# Substitutions at the interface of a minibinder and a cupin domain-containing protein

The site on this cupin domain-containing protein posed a mixed chemical problem. A strand offered backbone hydrogen bonds, a helix presented both nonpolar and polar side chains, and a neighboring stretch was rich in acidic residues. A 66-residue minibinder had to accommodate all three.

Target sequence: MEAQDLNIAHHFGGGVYAKETHVKAGQVLVQHKHEHAHLSVLACGTVEVLVGGARSIVAGPACLTIEAGKHHGIRALTDVVWYCIHSTDCTDPQEVDEVLIADGTDAGEMQAIARGLA

Starting binder sequence: RTYVFNVDSDEDVVKVIEMIKELPEKEKNISVLVMFESLELFEKFMDLFDIYLGDSNIDMEILIKN

No experiments were used; all structures and binding effects were computational predictions.

In the starting model, I62 and I64 in the binder's third strand paired through their backbones with target V30 and V28. The binder's second helix lay along the target from T105 to A118. Each mutant was made from, and compared with, the best design so far. Residues below belong to the binder unless assigned to the target.

## The third strand and its flanking loops

The L63A substitution reduced predicted affinity for the target. L63 had rested against target Q27 and L29, whereas the mutant could not be placed on the target reliably. Alanine was probably too short to cover that part of the target strand, and leucine was retained.

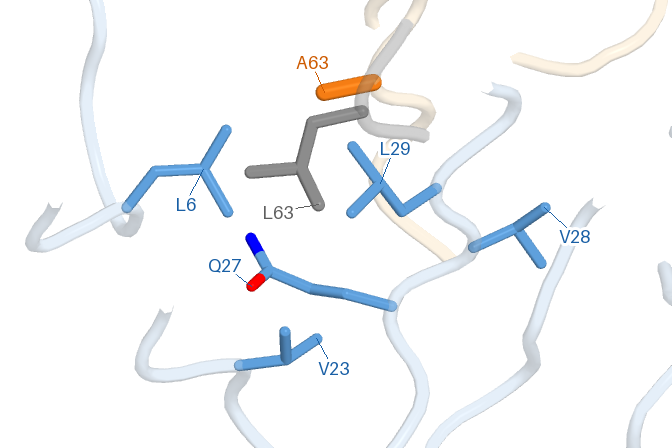
L63A, with the old side chain in gray, the new one in orange, and target residues including Q27, V28 and L29 in blue. Each close-up shows one of several predicted models, with close polar atoms joined by dashes; the text goes by what most predictions agree on, which may be fewer bonds.

Mutant I58T+I64R+K65H showed a large loss in computed affinity, and its bound arrangement was uncertain. I64 had paired with target V28, while I58 and K65 had only grazed the target. A charged arginine may have disturbed the strand pairing, but its effect could not be separated from the others.

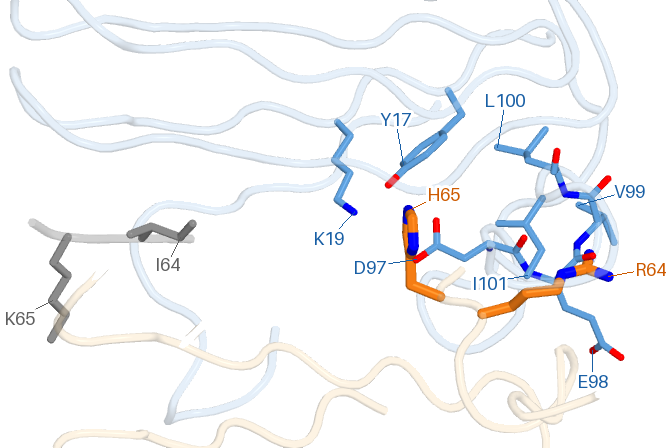
K65H and I64R, laid onto the earlier design's pose, with target Y17, K19 and D97 through I101.

With R1M+N57S+K65R, the binder's predicted affinity held steady. M1 formed a backbone hydrogen bond with target Q94, which R1 had hardly reached, while S57 lost the hydrogen bonds of N57 to target D103 and G104. Position 65 stayed at the fringe of target G26 and Q27. Gains and losses may have offset one another, and the substitutions were not kept.

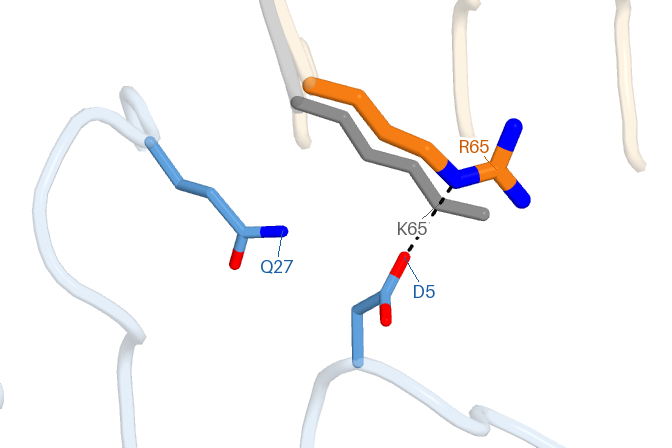
K65R with target D5 and Q27.

Modelled affinity after I62L was essentially unchanged. Leucine preserved the backbone hydrogen bond to target V30 but lost the side-chain contact with it, and F42 now met that valine. A similarly sized nonpolar residue appeared adequate here, though isoleucine stayed in the design.

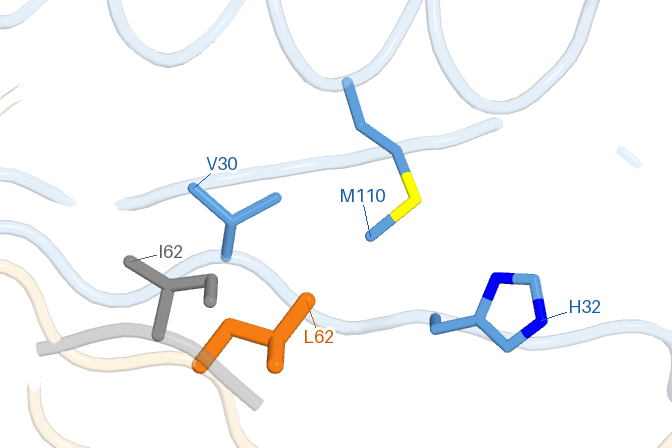
I62L with target V30, H32 and M110.

## The second helix and second strand

The L39S mutant's engagement with the target was predicted to remain steady. L39 had lain against target A114, R115 and A118, and serine made no lasting contact. This suggested that nonpolar packing at this end of the helix was dispensable. The substitution was not carried forward.

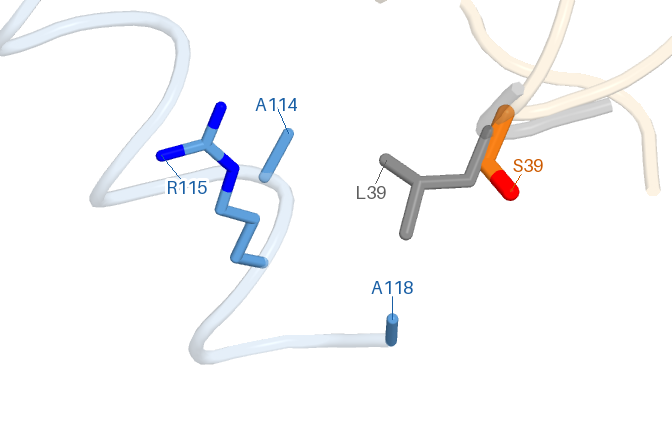
L39S with target A114, R115 and A118.

In models of the complex, the M35Y+F49L+I58S mutant bound far less favorably than the best design so far. F49 had covered target T105, I58 had brushed target H32 and T105, and M35 had lacked a stable partner. Shrinking two nonpolar residues near target T105 may have removed support there, but the mutant gave no dependable pose in which to check this.

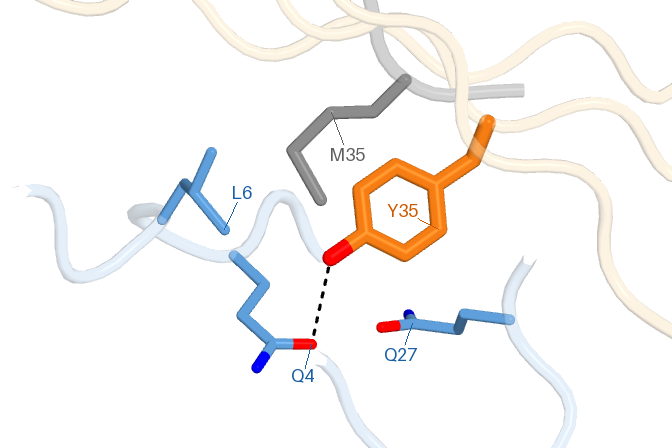
M35Y with target Q4, L6 and Q27.

The M35I substitution was neutral with respect to predicted affinity. Neither methionine nor isoleucine made persistent contact with the target, consistent with a tolerated exchange of nonpolar residues. The starting sequence remained the best design so far.

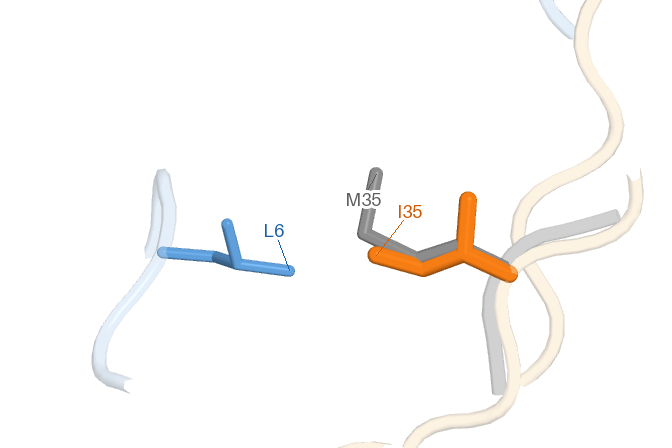
M35I with target L6.

## The third strand and loops facing the acidic stretch

Mutant N29A+M60L+L63I showed a gain in computed affinity. N29 had contacted target E95, whereas A29 settled against target E98 and I101, and the adjacent K28 gained a salt bridge to target E95. L60 pressed against target M110, which M60 had only skimmed. I63 kept contact with target Q27 but not L29. Closer nonpolar packing was a plausible cause, although no single substitution could be credited. All three were carried forward.

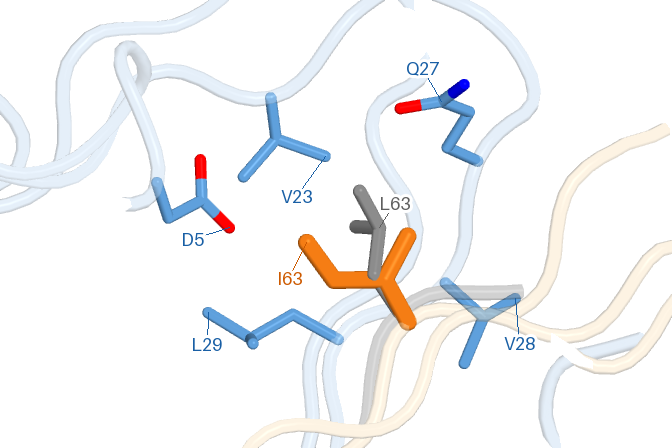
L63I with target V23, Q27, V28 and L29.

When the binder was modified by E61D, its expected affinity held steady. The shorter aspartate kept the salt bridge to target K19 but gave up the hydrogen bond and packing with target Q31. The charge pair may therefore have mattered more than the extra reach. Glutamate was retained.

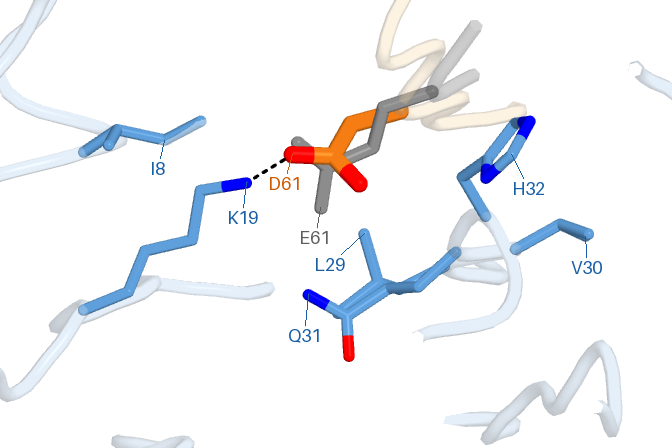
E61D with target K19, L29, Q31 and H32.

Predicted affinity after D59G was greatly improved. D59 had sat against target D97 and I101, bringing two negative charges together. Glycine removed that carboxylate and formed a backbone hydrogen bond to target H32. Elsewhere, T2 gained a hydrogen bond to target D97, and K26 a salt bridge to target E98. Relief of repulsion probably contributed, perhaps helped by glycine's backbone freedom. This mutant became the best design so far.

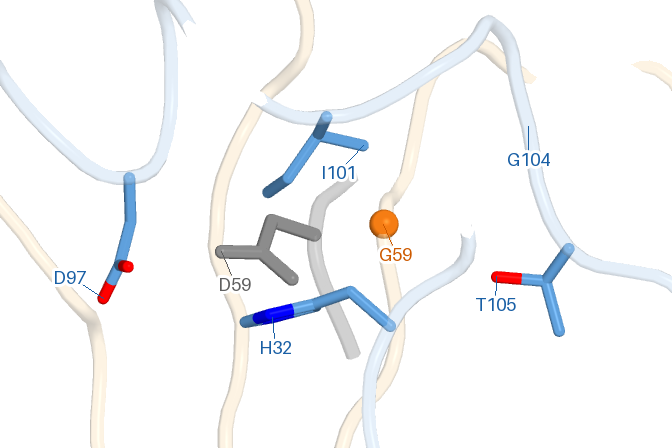
D59G with target H32, D97 and I101.

The N57K mutant's engagement with the target was predicted to weaken. N57 had by now only grazed target G104, whereas lysine formed a salt bridge with target D103 and a hydrogen bond to the backbone of target E98. However, T2 lost its bond to target D97, and K26 its packing against target E98. These losses may have outweighed the new charge pair, and asparagine was kept.

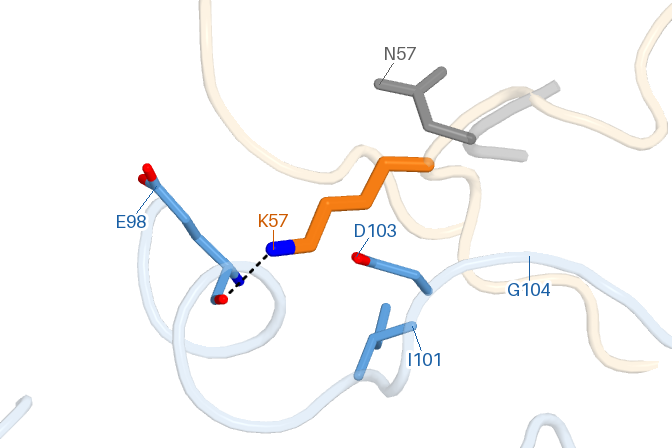
N57K with target E98, D103 and G104.

In the modelled complex, the T2V mutant bound about as favorably as the best design so far. Lacking threonine's hydroxyl, valine lost the hydrogen bond to target D97 and leaned on target Q94 instead. S31 picked up a hydrogen bond to target D97, possibly compensating. The substitution was not adopted.

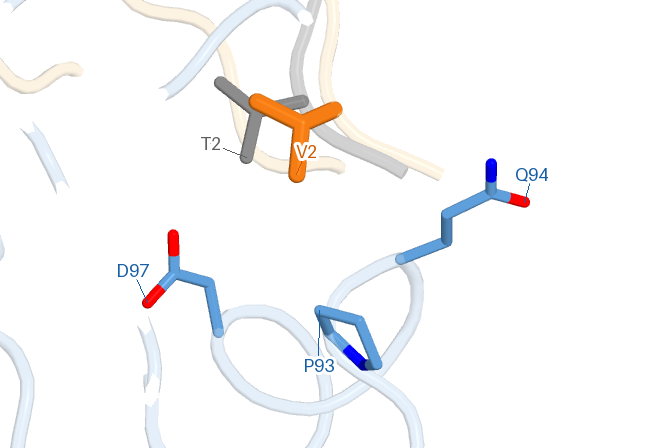
T2V with target P93, Q94 and D97.

## The middle of the third strand

The I62G substitution reduced predicted affinity. The backbone hydrogen bond to target V30 survived, but isoleucine's packing against target V30 and M110 disappeared. Together with the earlier tolerance of leucine, this suggested that the position needed nonpolar bulk, whether to fill the interface or to steady the strand.

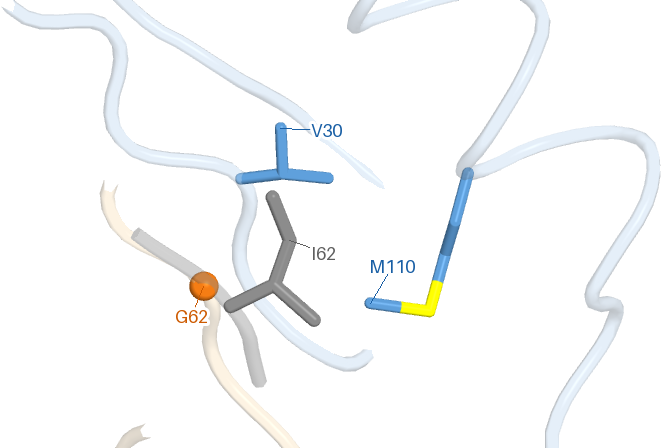
I62G with target V30 and M110.

Mutant L60T showed a large loss in computed affinity. L60 had nestled against target T105 and M110, with a backbone hydrogen bond to the former. Threonine lost these contacts, its backbone bonded to target H32, and the binder shifted on the target. The smaller, more polar side chain apparently could not anchor the strand beside the target methionine.

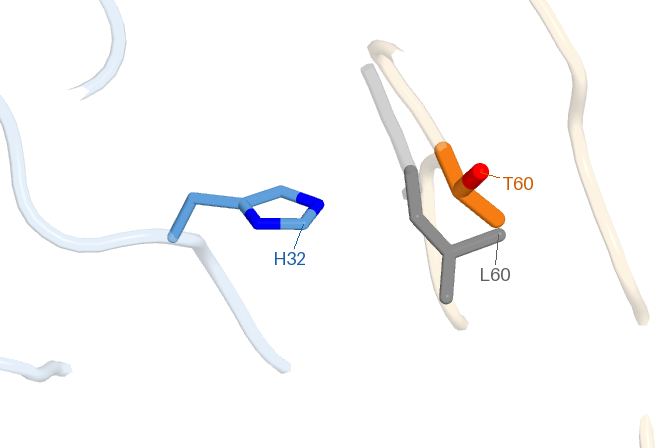
L60T with target H32, the old binder laid onto the new pose.

With K28R+S31A+L60K, the binder's predicted affinity fell sharply. K28 had contacted target V99 and S31 had hydrogen-bonded to target H32, but neither replacement found a stable partner. K60 lay against target D97 and I101 instead of T105 and M110. Loss of the leucine was a likely contributor, given L60T, although the other substitutions may have added to the cost.

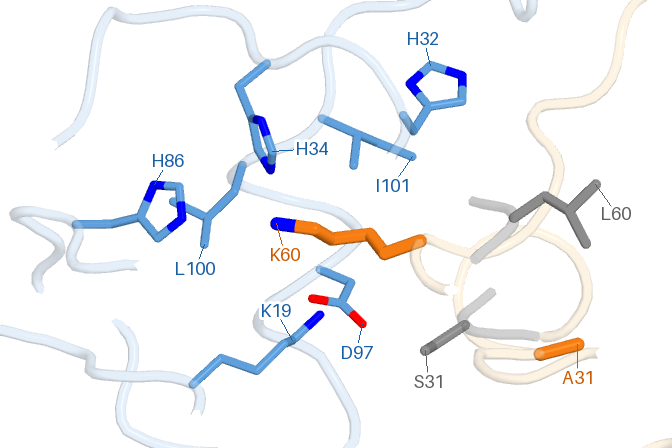
L60K and S31A with target H32, D97 and I101, the old binder laid onto the new pose.

## Charged contacts and the surrounding loops

Modelled affinity after A29I+M35F+E43K was about the same. I29 kept alanine's contact with target I101 and also reached D103. M35 had come to rest on target L6, whereas F35 only brushed target N7. K43 lost a hydrogen bond to target Q111 and replaced the salt bridge to target R115 with a pairing of like charges. The contacts did not clearly explain why this was tolerated, and the substitutions were not kept.

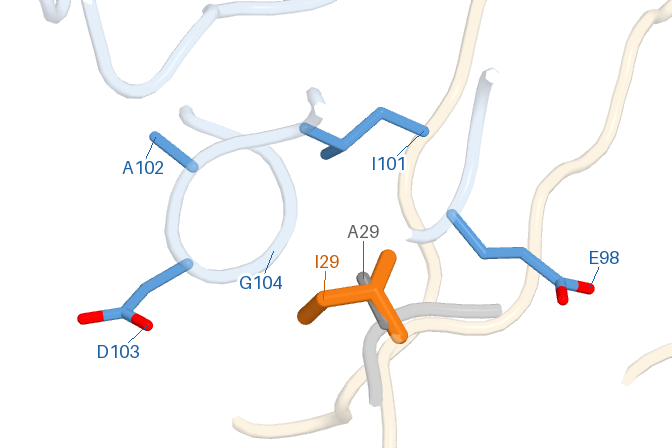
A29I with target E98, I101 and D103.

The D47K+E61F+I64W mutant's engagement with the target was predicted to fade markedly. K47 lost aspartate's hydrogen bond to target Q111. F61 lay against target Q31 and I101 but could form neither the salt bridge to target K19 nor the hydrogen bond to target Q31. W64 kept the backbone pairing and added packing against target V28 and A114. The added aromatic surface seemingly did not repay the lost polar contacts, though the individual effects were unresolved.

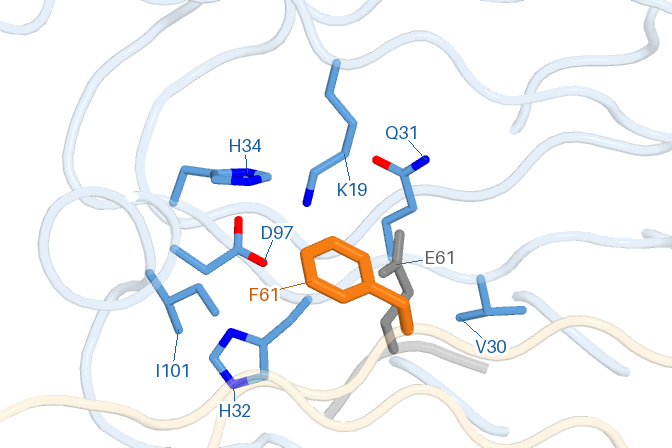
E61F with target K19, Q31 and I101.

In models of the complex, the N57L mutant bound less favorably than the best design so far. Leucine only skimmed target D103, much as asparagine had skimmed target G104, while T2 and K26 lost their contacts with target D97 and E98. Since lysine had also been unfavorable and serine tolerated in an earlier combination, this loop may have preferred a small polar residue.

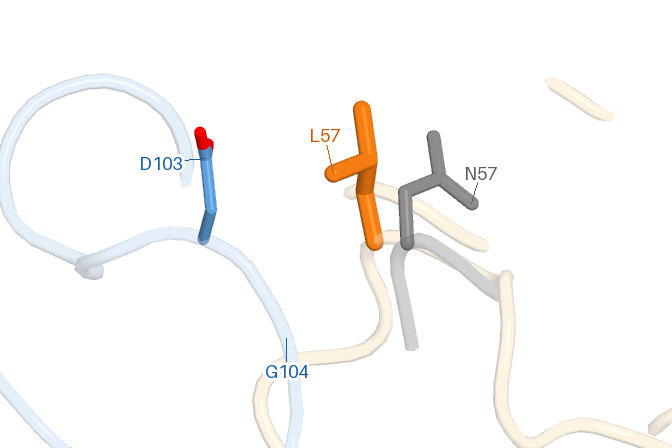
N57L with target D103 and G104.

## The interface as a whole

The best design overall carried N29A+D59G+M60L+L63I. It was predicted to bind far more favorably than the starting design, and its interface was modelled with confidence.

Final binder sequence: RTYVFNVDSDEDVVKVIEMIKELPEKEKAISVLVMFESLELFEKFMDLFDIYLGDSNIGLEIIIKN

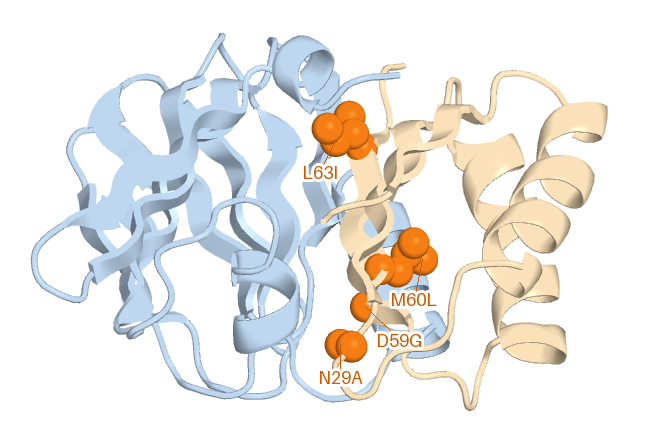
The final complex, with the target in pale blue, the binder in pale orange, and side chains that differ from the start as orange spheres.

The predictions favored a binder strand paired with target V28 and V30, bearing leucine at position 60 against target T105 and M110, and isoleucine or leucine at 62. They preferred glycine to aspartate at 59, near target D97, and a larger aliphatic residue to alanine at 63. Either acidic residue served at 61, opposite target K19. Alanine at 29 suited the surface around target I101, though it was tested only in combination. F42, M46 and F49 covered the target helix and adjoining loop, but none was varied alone, while positions 2, 35 and 39 tolerated the single substitutions tried.

The models argued against a negative charge at 59, a polar or charged residue at 60, truncation at 62 or 63, and lysine or leucine at 57. Combinations placing arginine or tryptophan at 64 also fared poorly. Overall, they favored keeping the strand's aliphatic packing intact and its acidic side chains clear of the target's own.